Student: The target has just one tyrosine, and it sits in the binding site. What surrounds it?

Tutor: A mix of nonpolar side chains and arginines, on a DksA/TraR C4-type zinc finger domain protein from the Bacteroidota/Chlorobiota group. The structures and binding effects we discuss all come from computation, not measurement.

Student: The target sequence is MTSKEKAQLISILNSKIVSVKVDIEELQELIKPIPLDASIGRISRMDAINNRTINESSLREKKKILQRLEKALERSGDKDFGNCQKCGNEIPFGRLEYMPHVTRCVDCVG

The starting minibinder is SPAEIAAAEATLRRMGPRMERLPEVAFPGGDGDEEENEKDLSPAARRRRELRRQAIEYMREFDAVARRLERLKAQ

How do they meet?

Tutor: The binder uses two helices and the loop between them. Its first helix touches target Tyr98 and Met99, its loop reaches target Arg68, and its second helix lies along target Pro92, Arg95, Val106 and Val109. Each mutant alters the binder and is compared with the running best, initially this design.

Student: What do Glu20His, Gly29Ser and Gly30Ala do together?

Tutor: The predicted effect is negative. His20 gives up the glutamate's salt bridge to target Lys16 and its packing on target Tyr98. Ala30 gains a backbone hydrogen bond to target Thr103, but the second helix loses contact with target Pro92 at Ala66.

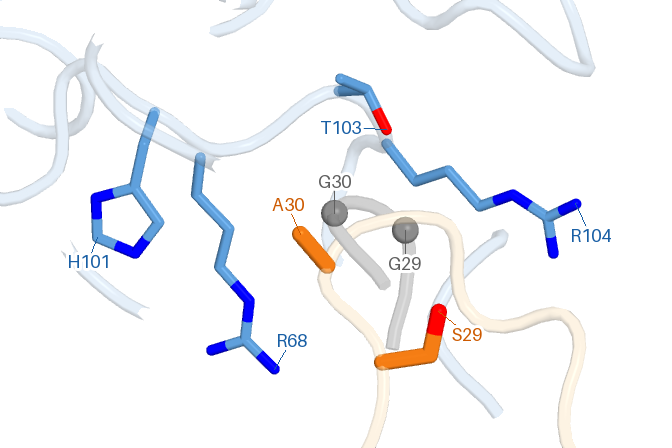
Gly30Ala and Gly29Ser near target Arg68 and Thr103, with old side chains gray, new ones orange and target residues blue. Only one of the repeated predictions is pictured each time, with dashes for its possible hydrogen bonds; the text follows the consensus of the predictions, so the two can differ.

Student: And Gly16Pro, Phe27Pro and Arg67Glu?

Tutor: The predicted effect is strongly negative, with no reliable placement of the binder. Phe27 lay against target Met99, and Arg67 against target Pro92. Proline at 16 may also disturb the first helix, but the causes cannot be separated.

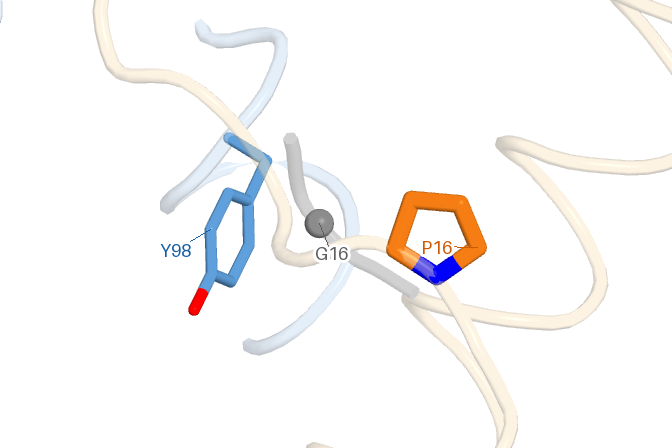
Gly16Pro near target Tyr98, with the mutant laid onto the earlier pose.

Student: What about Ala66Arg alone?

Tutor: It has a large negative predicted effect, and the binding arrangement becomes uncertain. Ala66 rests against target Pro92, probably leaving too little room for a long, charged side chain.

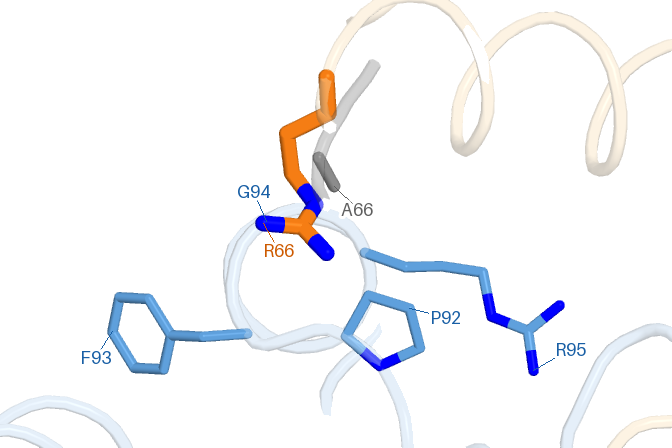
Ala66Arg beside target Pro92 and Arg95.

Student: How do Glu20Leu, Glu34Met and Glu36Gln fare?

Tutor: The predicted effect is positive, and this mutant becomes the running best. Leu20 gives up the salt bridge to target Lys16 but stays against target Tyr98, while binder Met19 gains packing on target Arg95 and Tyr98. Loop positions 34 and 36 make no lasting contact. A nonpolar neighbour plausibly suits the tyrosine ring, though leucine's share is not isolated.

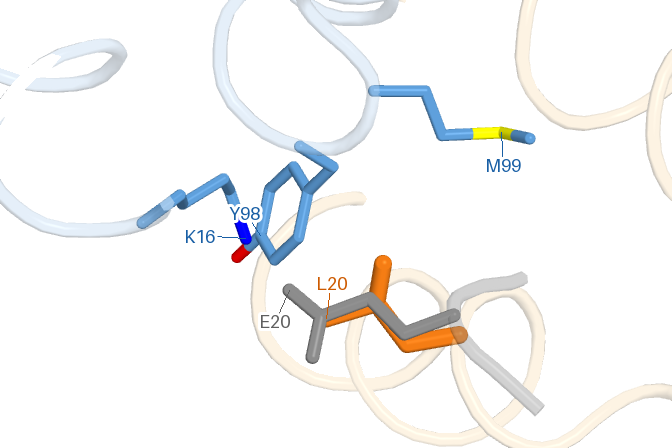
Glu20Leu with target Lys16, Tyr98 and Met99.

Student: What happens with Val25Ile?

Tutor: Its predicted effect is negative. Neither side chain at this first-helix position keeps contact with the target, so the contacts offer no explanation.

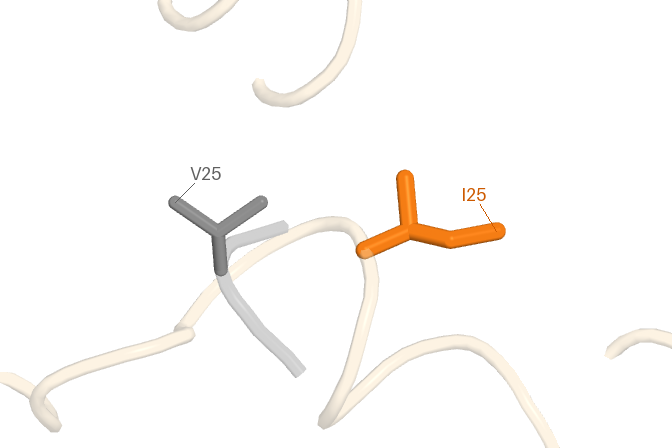
Val25Ile, with the old binder laid onto the new pose and no target residue nearby.

Student: And Phe27Met, Pro28Ser and Asp63Lys?

Tutor: The predicted effect is negative, and the binder docks differently. Asp63, in the second helix, formed a salt bridge with target Arg95. Lys63 pairs instead with target Asp47, and Met27 touches target Thr53. Putting a positive charge opposite Arg95 may have disfavored the original arrangement.

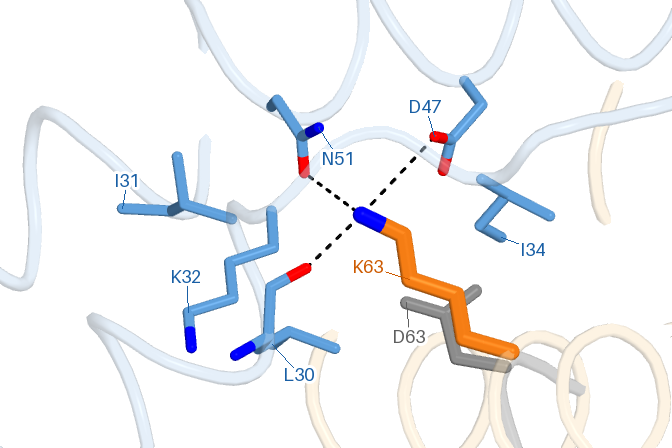
Asp63Lys near target Leu30, Asp47 and Asn51, with the old binder laid onto the new pose.

Student: What of Arg13Asn, Glu24Leu and Val25Phe?

Tutor: These first-helix substitutions are neutral in the prediction, so the running best stands. Leu24 touches target Glu61 as the glutamate did, position 13 still only grazes target Tyr98, and Phe25 finds no stable partner.

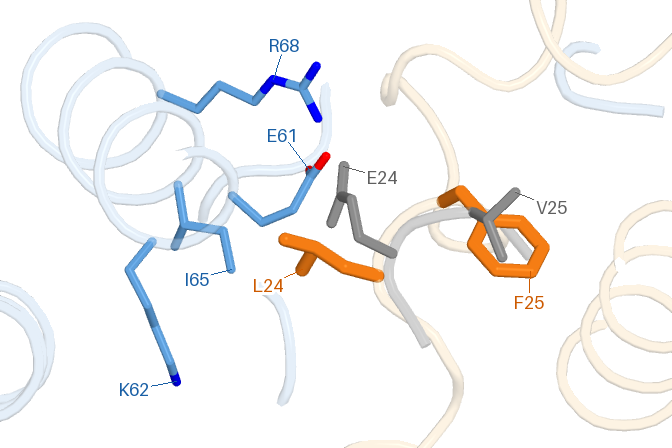
Glu24Leu and Val25Phe near target Glu61 and Arg68.

Student: What does Gly32Met do?

Tutor: The predicted effect is positive, giving a new running best. The loop glycine had no lasting contact. Met32 nestles against target Met99, Val102 and Val109, and its backbone hydrogen-bonds to that of target Gly110. Binder Gly29 and Asp33 gain hydrogen bonds too. A flexible, nonpolar side chain seems to fill a hydrophobic patch and anchor the loop.

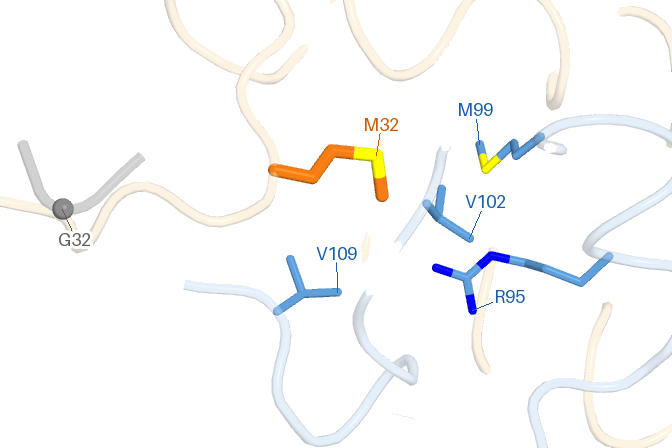
Gly32Met among target Met99, Val102 and Val109, with the old binder laid onto the new pose.

Student: And Met34Val, Asp63Ala and Arg67Met?

Tutor: Together they have a strongly negative predicted effect, leaving no dependable model of the complex. Met34 only brushed target Gly110, whereas Asp63 and Arg67 both lay against target Pro92. Alanine also cannot replace the aspartate's salt bridge to target Arg95, which makes it a likely contributor.

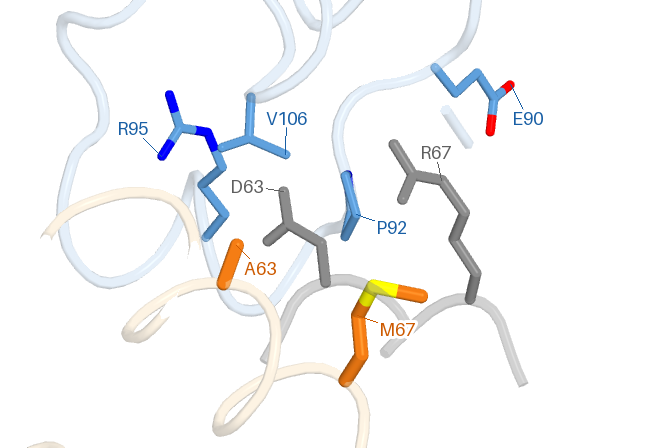
Asp63Ala and Arg67Met near target Pro92 and Arg95.

Student: How about Pro23Ser, Lys39Glu and Met59Leu?

Tutor: The predicted effect is positive, and all three join the running best. In the second helix, Leu59 packs on target Arg95, where methionine touched target Met99 and Val106. Ser23 eases away from target Met99, and Glu39 has no steady partner. Binder Gly30 gains a backbone hydrogen bond to target Arg68, while Asp33 loses its polar links to target Thr103 and Arg104. The interface may settle more comfortably, but no single substitution can be credited.

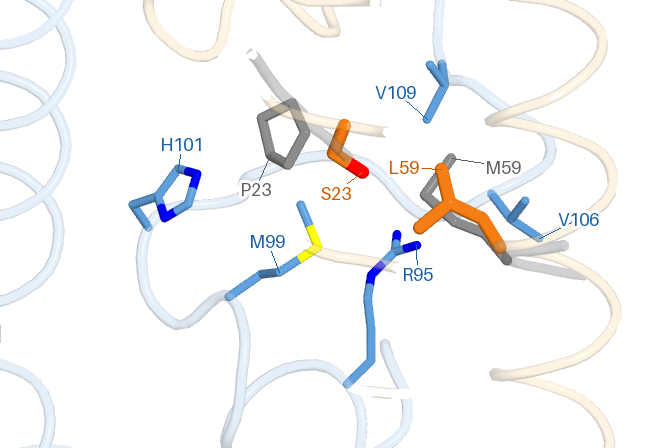
Met59Leu and Pro23Ser near target Arg95, Met99 and Val106.

Student: What does Glu70Asp change?

Tutor: The predicted effect is neutral. The shorter acid keeps the second helix's hydrogen bond to the backbone of target Phe93, though it sits near the like charge of target Glu5. Either length appears to serve.

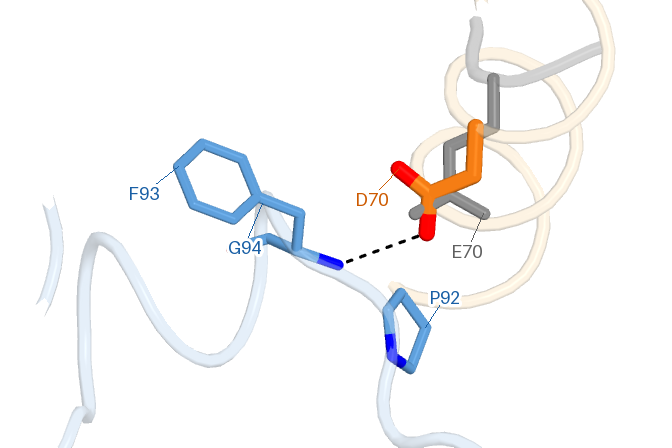
Glu70Asp beside target Pro92, Phe93 and Gly94.

Student: And Glu35Leu, Gln36Asp and Glu70Asp together?

Tutor: The prediction again barely moves, and Glu70 stays. Asp70 behaves as before, and loop positions 35 and 36 at most skim the target. Binder Asp31 takes over the salt bridge to target Arg68 from Asp33, which pairs with target Arg104, suggesting these acids can trade roles.

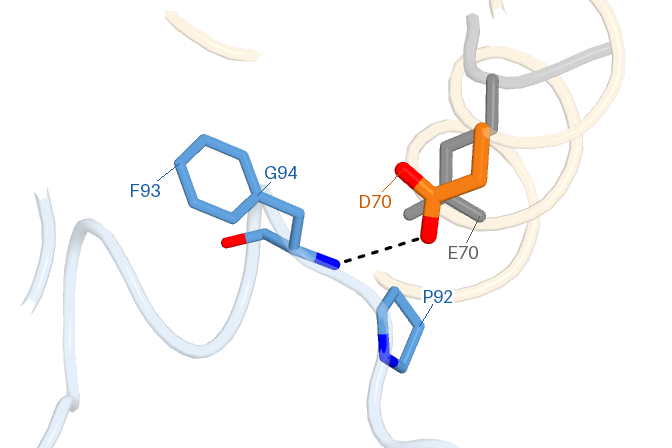
Glu70Asp in this combination, beside target Pro92 and Phe93.

Student: What comes of Leu59Tyr, Arg60Ala and Phe62His?

Tutor: A large negative predicted effect. All three lie in the second helix. Ala60 loses the arginine's salt bridge to target Asp107 and most of its contact with target Val106. His62 keeps target Gly94 and Arg95 but loses Tyr98, and Tyr59 shifts from target Arg95 to Met99 and Val106. Lost charge pairing and lost aromatic packing could both matter.

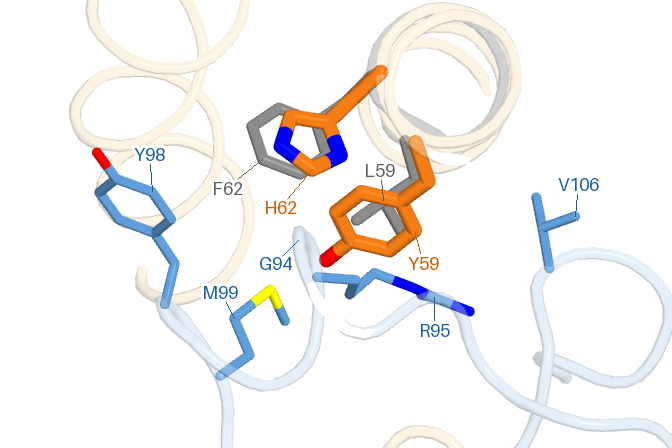
Phe62His and Leu59Tyr near target Arg95, Tyr98, Met99 and Val106.

Student: And Gly29Asn, Asp33Tyr and Ile56Leu?

Tutor: Here the predicted effect is negative. Tyr33 still lies against target Arg104 but cannot form a salt bridge with target Arg68, although binder Asp31 supplies one. Asn29 keeps its backbone bond to that arginine, and Leu56 still touches target Val109. Binder Phe27 and Gly30 lose contacts, so the loop may fit less well.

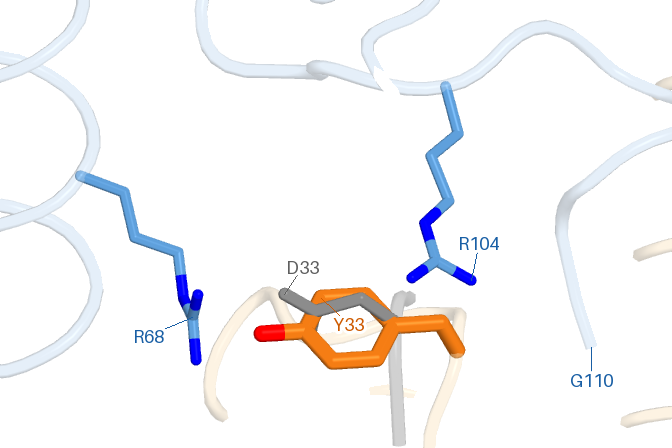
Asp33Tyr near target Arg68 and Arg104.

Student: What about Arg13Lys, Gly30Ile and Met32Gly?

Tutor: The predicted effect is strongly negative. Position 13 remains marginal, but Ile30 loses the backbone hydrogen bond to target Arg68. Gly32 gives up the packing on target Met99 and Val109 and the bond to target Gly110. That fits the earlier gain from methionine alone, though isoleucine may add to the cost.

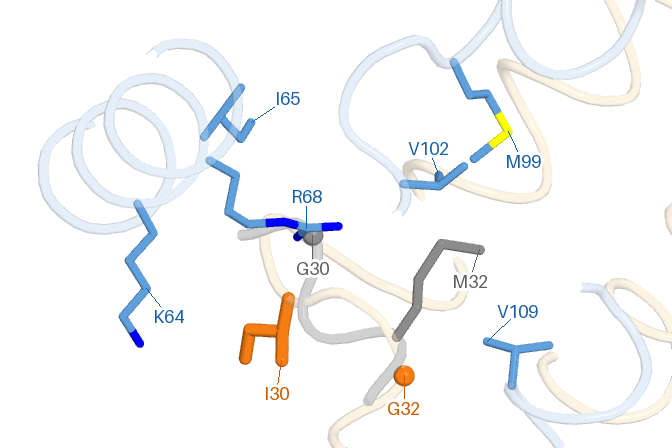
Met32Gly and Gly30Ile near target Arg68, Met99 and Val109.

Student: How do Arg13Lys, Phe27Ile and Arg60Ser do?

Tutor: Their predicted effect is large and negative. Ile27 loses the phenylalanine's contact with target Val109, and binder Met32 slips off target Met99 and Gly110. Ser60 hardly reaches target Val106 and has no salt bridge to target Asp107. Both mutants lacking Arg60 fare badly, which suggests its reach and charge matter, although neither changes it alone.

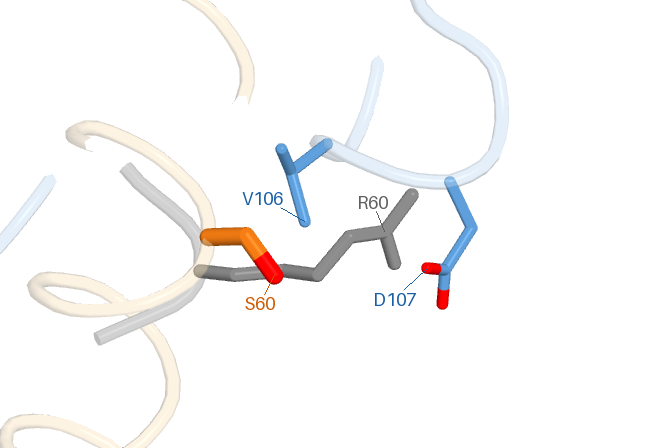
Arg60Ser beside target Val106 and Asp107.

Student: And Leu20Glu, Asp31Glu and Met32Gly?

Tutor: The predicted effect is strongly negative. Glu20 regains the salt bridge to target Lys16 but leaves target Tyr98. Glu31, whose predecessor only grazed target Arg68, pairs with target Arg95 and lies against target Val102 and Val109. Meanwhile the Met32 contacts disappear, as do the loop's backbone bonds to target Arg68. New salt bridges apparently cannot make up for those losses.

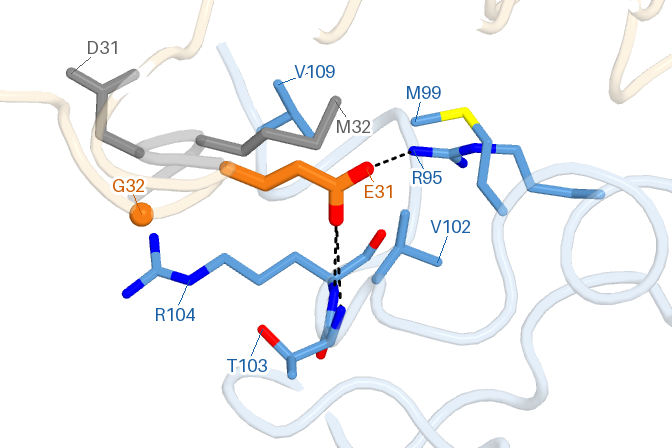
Asp31Glu and Met32Gly near target Arg95, Val102 and Val109, with the old binder laid onto the new pose.

Student: What does Leu41Glu do?

Tutor: Its predicted effect is neutral, so it is not kept. Neither residue at this loop position holds on to the target, which probably explains the tolerance.

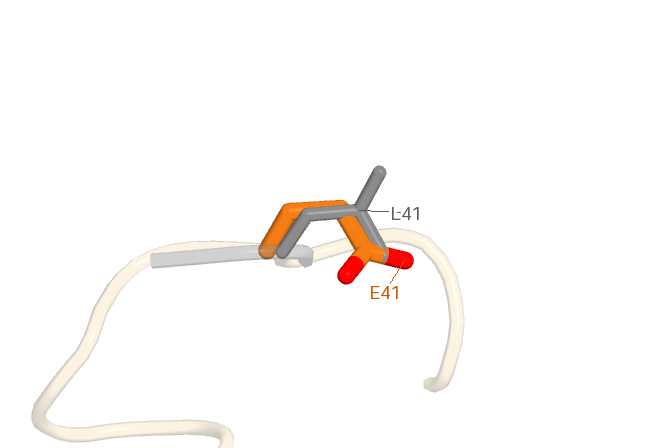
Leu41Glu, with no target residue close enough to draw.

Student: And Leu20Met?

Tutor: The prediction is essentially unchanged, and leucine stays. Met20 keeps the packing on target Tyr98 and adds target Met99, while binder Met19 loses target Arg95. Either nonpolar side chain seems to suit the ring.

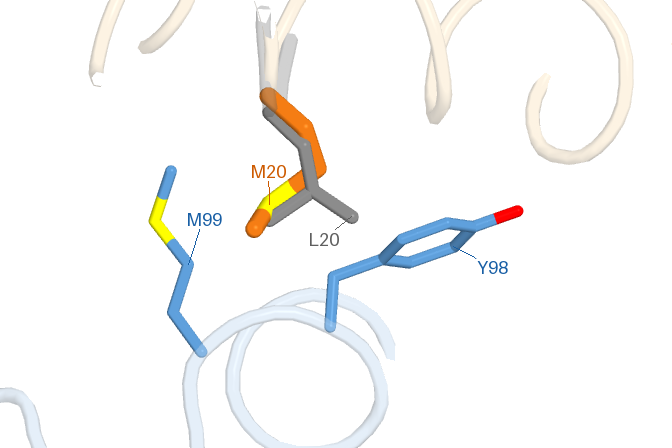
Leu20Met beside target Tyr98 and Met99.

Student: Which design comes out best overall?

Tutor: The one carrying Glu20Leu, Pro23Ser, Gly32Met, Glu34Met, Glu36Gln, Lys39Glu and Met59Leu. It is predicted to be far better than the start, with a confidently modelled interface.

Its sequence is SPAEIAAAEATLRRMGPRMLRLSEVAFPGGDMDMEQNEEDLSPAARRRRELRRQAIEYLREFDAVARRLERLKAQ

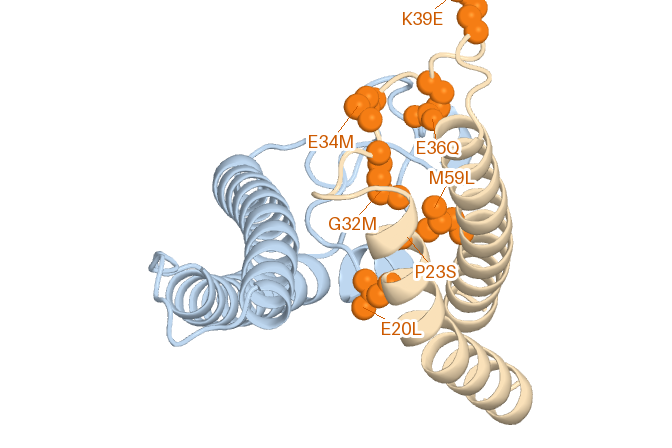
The final complex, with the target pale blue, the binder pale orange and side chains that differ from the start as orange spheres.

Student: So what does this target want from a binder?

Tutor: The predictions favor nonpolar cover for target Tyr98, Met99 and Val109. The clearest single gain is methionine at binder position 32. Leucine or methionine at 20 suits the tyrosine, supported by binder Met19 and Phe62, while binder Phe27 and Ile56 meet the valine.

Around that, they favor matched charges: binder Asp63 with target Arg95, binder Arg60 with target Asp107, and a loop aspartate with target Arg68, which also bonds to the backbone of binder Gly29 and Gly30. Binder position 66 appears to need a small side chain against target Pro92, and either acid at 70 reaches the backbone of target Phe93.

They disfavor arginine at binder position 66 and, less explicably, isoleucine at 25. On the weaker evidence of combined substitutions, avoid removing the charges at 60 and 63, replacing the loop glycines at 29 and 30, or giving up nonpolar packing at 20 and 32 in exchange for salt bridges.